# Reading a nanobody's interface with RecX

The target is the regulatory protein RecX from *Pseudoalteromonas*.

Target sequence: MDEALQKKLKNYVLWLLGHQEYSRRELAQKLQQKEATPEFIEALLDWCEEHNFINEQRYIEGFVRRHIAKKHGLKRIQSEAMGKRIDRTLLESVIESFEIDWFELAQDAYLKKYSNSQDDFDHKEKAKRVRYLMYRGFSYEQIDFAMQAQ

Starting nanobody, numbered sequentially along its chain: QVQLVESGGGLVQAGGSLRLSCAASGSTFSLGAMGWYRQAPGKQRELVAAILVSGGTYYADSVKGRFTISRGNAKNTVYLQMNSLSVEDTAVYYCAARDRDNLFYGYSEESMAYWGQGTQVTVSS

Every structure and binding change here comes from a computational prediction of each variant's interface, not from measurement.

## The CDR2 and CDR3 loops

Does mutating the binder with Y105N and Y107N sacrifice binding strength? Yes, predicted strength falls sharply. In the starting design, Y105 of CDR3 rests against target I68, E104, L105 and D108, hydrogen-bonds to K71 and D108, and pairs backbones with D101. Binder Y107 touches and hydrogen-bonds to target E99. The mutant has no reliable pose, perhaps because asparagine is too short to replace these rings.

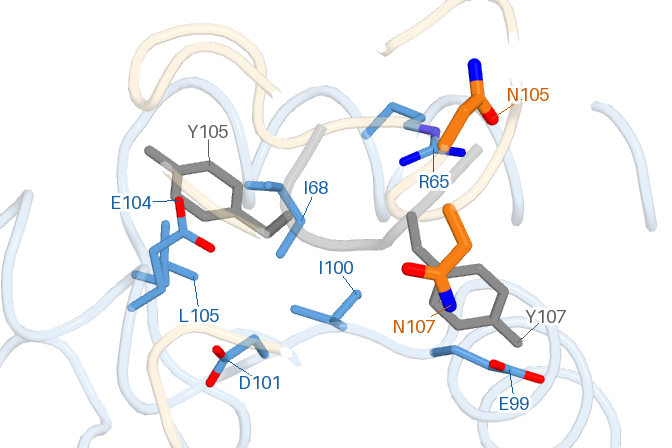
Y105N and Y107N overlaid on the earlier pose near target I68, E99 and D101, with old side chains gray, new ones orange and target residues blue. Here and below, any dashes link polar atoms that lie close in one sampled model; the description keeps to bonds found in a majority of the models.

Hypothetically, would S54M with F104Q make this binder worse or better? Far worse, the prediction says. Binder S54, in CDR2, hydrogen-bonds to target D101 through both backbone and side chain and lies against F103, while binder F104, in CDR3, only grazes target R65. Methionine may crowd the serine's site, but the design cannot be placed confidently and the two effects cannot be separated.

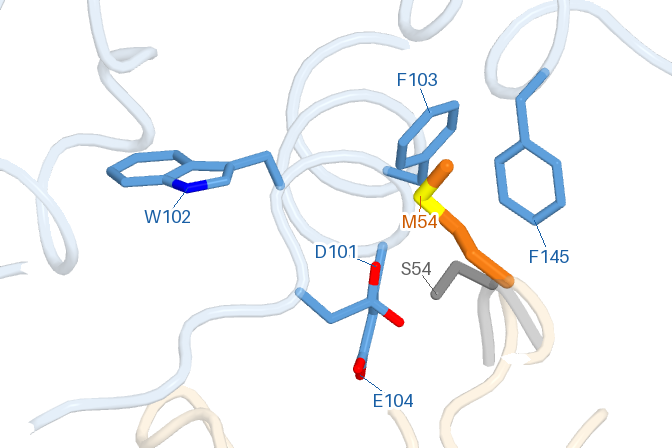
S54M overlaid on the earlier pose, with target D101, F103 and F145.

Does the design with S54F and Y105F bind more tightly than the running best? No, it is expected to bind much less tightly, and its pose is uncertain. Each mutation removes a hydroxyl, one facing target D101 and the other target K71 and D108. Lost hydrogen bonds or added bulk at binder position 54 could be responsible.

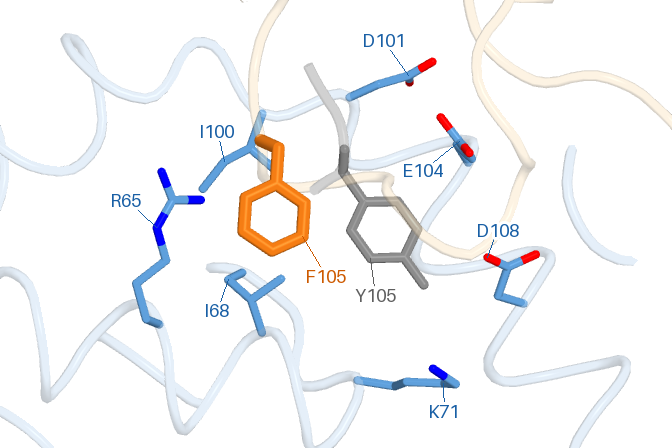
Y105F overlaid on the earlier pose, with target I68, K71 and D108.

May I ask whether G106R is bad news for binding? It is neither good nor bad in the prediction, and the starting design remains the running best. This CDR3 glycine hardly meets target E99, whereas arginine pairs backbones with E99 and leans on both E99 and D101. The pose shifts, bringing binder F104 against target I68, F98 and I100. However, binder L52 loses its packing on target D101, V53 its backbone bond to D101, and Y105 its packing on I68, so gains and losses plausibly cancel.

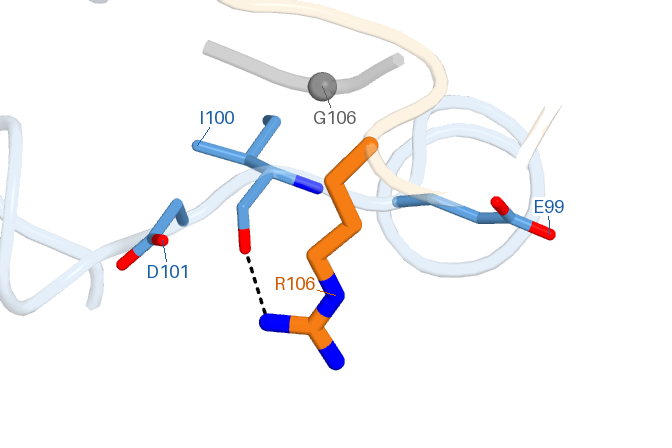
G106R beside target E99, I100 and D101.

## Around target D101 and F103

Does L52R with S54V cost binding strength? Yes, the predicted cost is large, and no convincing pose emerges. Both original CDR2 residues touch target D101. An arginine might seem a natural partner for that aspartate, but it needs room, and valine cannot supply serine's side-chain hydrogen bond.

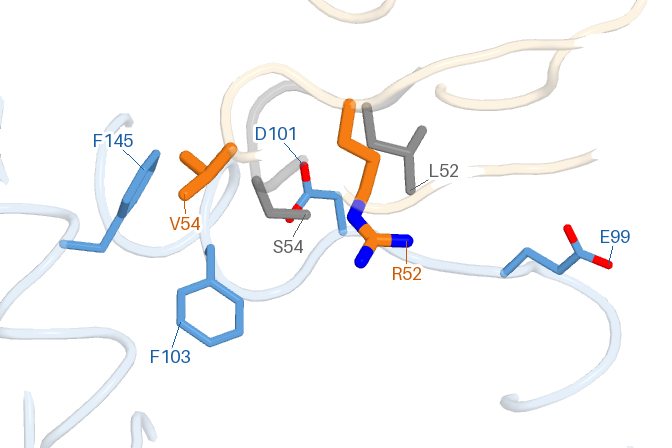
L52R and S54V overlaid on the earlier pose, with target D101, F103 and F145.

Would V53N with R100H make binding worse or better? Much worse, as modelled. Binder V53 sits against target E104 and F145 and bonds to D101 through its backbone. Binder R100, in CDR3, forms salt bridges with target E104 and D108 and a hydrogen bond with Q107. The mutant's placement is unresolved, but a shorter, mostly neutral histidine probably serves those acids poorly, and asparagine may suit the aromatic F145 less than valine does.

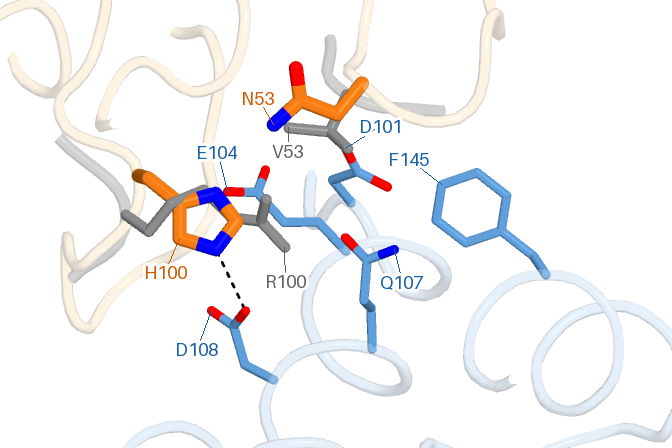
V53N and R100H with target E104, Q107, D108 and F145.

Does the G56R design hold the target more tightly than the running best does? No, about as tightly in the prediction, so the running best is unchanged. This CDR2 glycine has no lasting contact, while arginine reaches target F103. Binder F104 and Y107 gain packing against target F98 and I100, respectively, but binder Y105 loses its hydrogen bond to target K71, which may offset the gains.

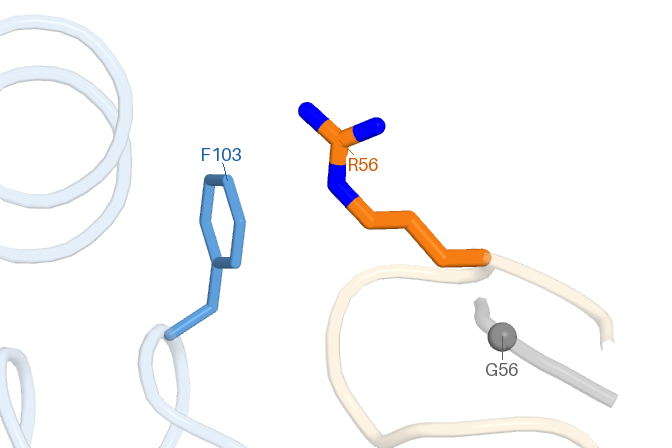
G56R beside target F103.

Is L52F with S54F bad news for binding? Yes, the computed outcome is very bad. Leucine and serine both lie against target D101, and with phenylalanines in their place there is no dependable pose. The rings may be too bulky and too nonpolar to sit around that carboxylate.

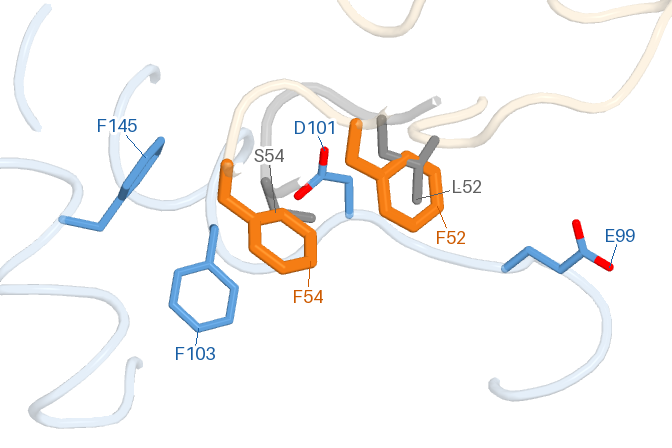
L52F and S54F with target D101, F103 and F145.

Does G56R with F104D sacrifice binding strength? No, predicted strength improves greatly, and this design becomes the running best. Binder R56 again reaches target F103, and where binder F104 grazed target R65, aspartate brushes I68 and I100. Binder Y107 gains packing on target I100 and binder S108 on target E99, while Y105 gives up its bond to target K71.

Since G56R alone changes little, F104D appears to make the difference, at least alongside R56. Its faint contacts do not explain why, though a negative charge may be welcome in the neighbourhood of target R65.

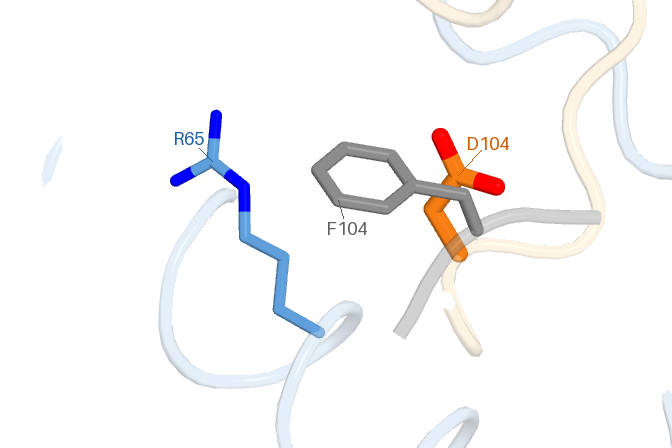
F104D near target R65.

## Along the target loop from E99 to D101

Suppose we now make Y107R: is binding worse or better? It is predicted to be far worse. Binder Y107 pairs backbones with target E99 and lies across E99 and I100. Arginine keeps the E99 contacts and even adds a salt bridge, but it loses I100, and binder S108 comes away from E99. The charge pair apparently cannot repay the lost packing.

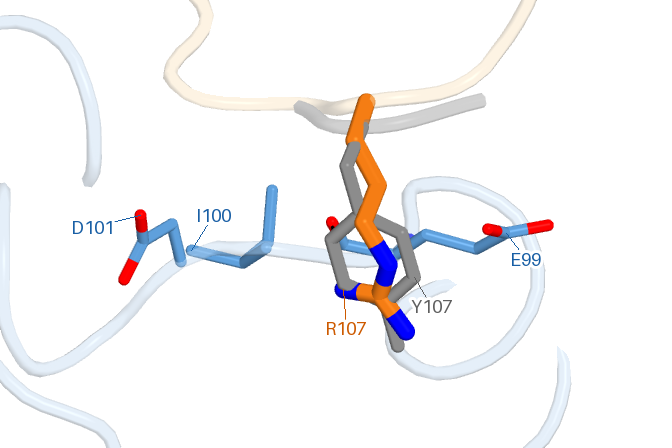
Y107R with target E99, I100 and D101.

Does the design with L52H and S54V bind more tightly than the running best? No, its modelled binding is much weaker, with no trustworthy pose. In the running best, binder L52 touches target D101, and binder S54 fits against target F103 and F145. A branched valine may fit that space badly, although the polar histidine could also be at fault.

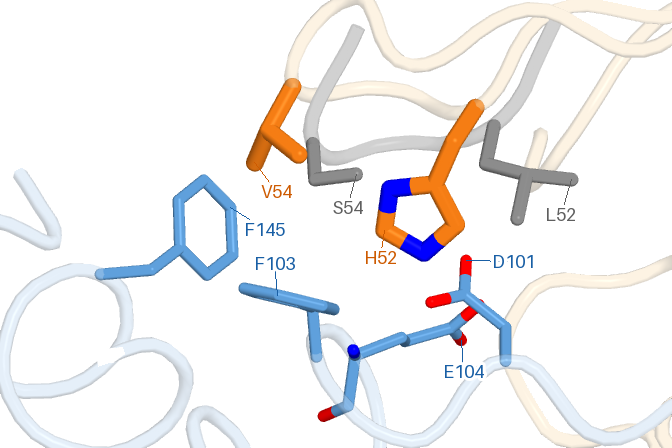
L52H and S54V overlaid on the earlier pose, with target D101, F103 and F145.

Might I ask whether Y107I is bad news? Yes, predicted binding drops steeply. Isoleucine keeps the backbone bond and packing with target E99, but the contact with target I100 goes, as does that between binder S108 and E99. A charged and a hydrophobic replacement thus lose the same contacts, suggesting that tyrosine's broad ring is what suits this site.

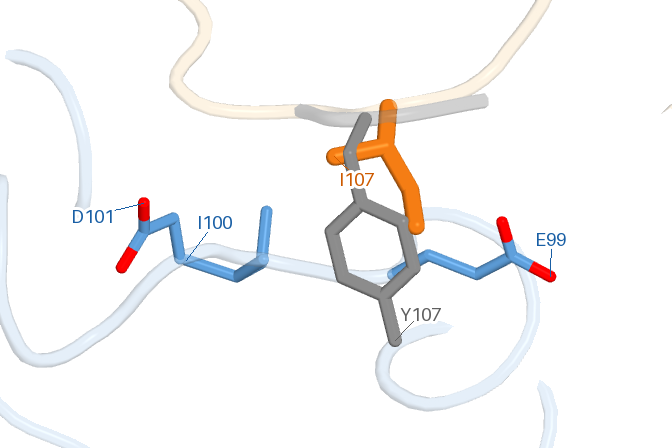
Y107I with target E99, I100 and D101.

Does Y105L give up binding strength? Yes, a great deal by prediction, and the binder can no longer be placed with confidence. Here the loss belongs to this position alone. Leucine probably cannot span target I68, E104, L105 and D108 as tyrosine does, and it has no hydroxyl to offer D108.

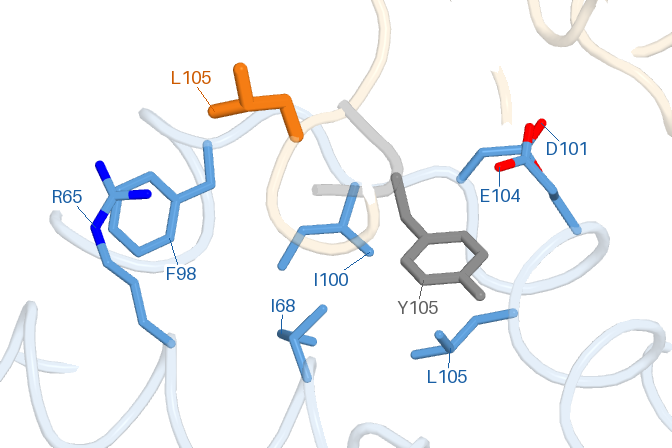
Y105L with target I68, D101, E104 and L105.

Would L52N with Y107R leave the binder worse off or better? Far worse off, in computed binding. Binder N52 keeps leucine's contact with target D101 and adds a hydrogen bond, but binder R107 retains only the backbone bond to target E99. Binder S54 also loses target F103, and binder S108 loses E99. Y107R is damaging by itself, so we learn little about L52N except that it brings no rescue.

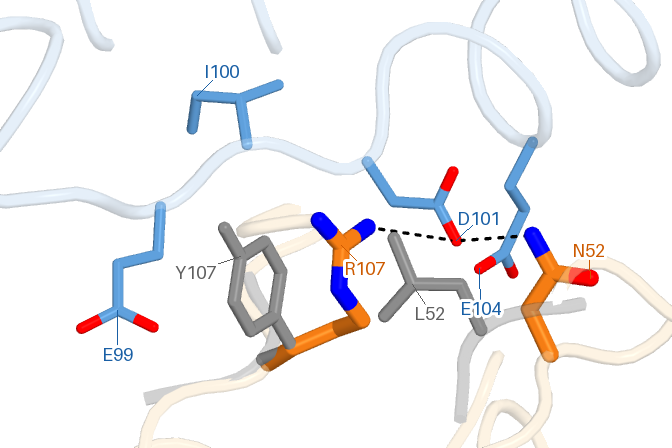
L52N and Y107R with target E99, I100 and D101.

## Target F98 and the CDR2 contact patch

Does the design with G106R and S108N bind more tightly than the running best? Yes, it is predicted to, and both mutations carry forward. Binder G106 only skims target F98 and E99, whereas arginine rests on F98 and hydrogen-bonds to its backbone, despite approaching the positive target R65. Binder N108 touches target E99 as serine did. The added contact with F98 may help, but G106R made little difference in the starting design, and neither mutation is isolated here.

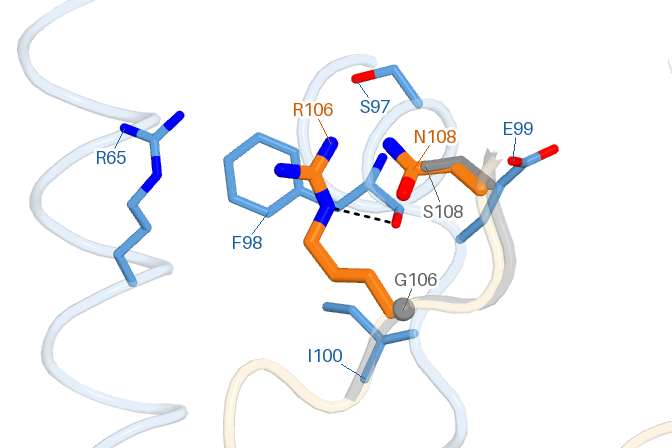
G106R and S108N with target R65, F98 and E99.

And is R106K bad news for binding? No, the prediction is good news, and this becomes the running best. Lysine still rests on target F98 near the like charge of R65, but lacks arginine's hydrogen bond to the F98 backbone. Meanwhile, binder N108 gains a hydrogen bond to the backbone of target S97. Perhaps the slimmer lysine lets the loop settle more comfortably.

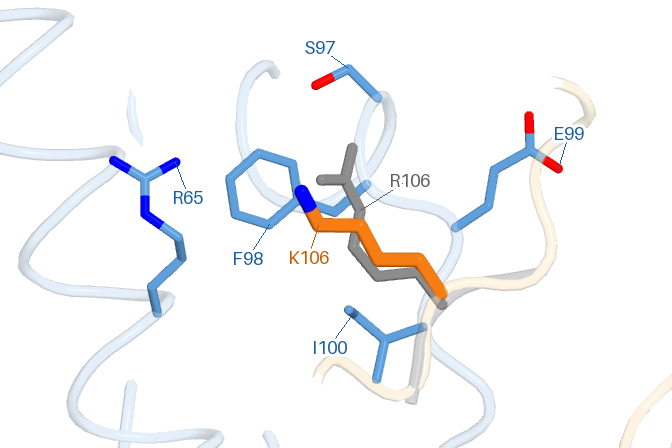
R106K with target R65, S97 and F98.

Does L52N with S54L sacrifice binding strength? Yes, the predicted loss is large. Binder position 52 trades its packing on target D101 for a glancing touch of E104, and position 54 leaves target F103 and F145 without finding a steady partner. In the shifted pose, binder L47 and Y58 reach target E99, and binder R56 meets target F145. Yet the salt bridges from binder R56 to target E141 and from binder R100 to target E104 break, suggesting that a poor fit in CDR2 unsettles CDR3 too.

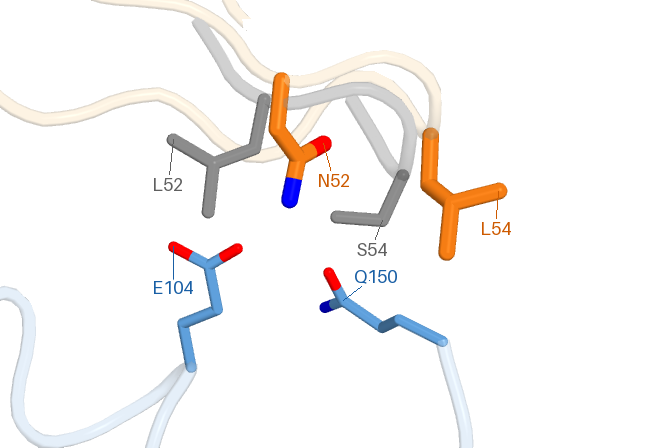
L52N and S54L near target E104 and Q150, with the old binder overlaid on the new pose.

## The whole interface

The best design overall carries G56R, F104D, G106K and S108N. Its interface is confidently modelled, and its predicted binding is far better than the starting design's.

Its sequence: QVQLVESGGGLVQAGGSLRLSCAASGSTFSLGAMGWYRQAPGKQRELVAAILVSGRTYYADSVKGRFTISRGNAKNTVYLQMNSLSVEDTAVYYCAARDRDNLDYKYNEESMAYWGQGTQVTVSS

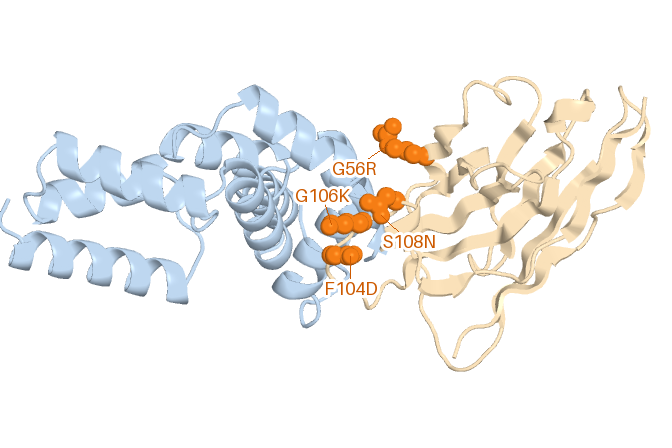
The whole final complex, with the target pale blue, the binder pale orange and side chains that differ from the start as orange spheres.

So what does RecX want from a binder? In CDR3, the predictions favor tyrosine at 105, reaching from target I68 to D108, and tyrosine at 107, covering target E99 and I100, both with backbone bonds to the target loop. The best design also keeps binder R98 and R100 against the acidic patch of target E104 and D108. Around this core, the favored binder residues are aspartate at 104, lysine at 106 against target F98, and asparagine at 108 beside target S97.

In CDR2, the predictions favor keeping the nonpolar L52 and V53 and the small S54, although these are only ever mutated in pairs. They also accommodate arginine at 56, against target F103 and E141. They argue against bulkier residues at binder position 54 and against giving up either tyrosine ring, even in exchange for a salt bridge.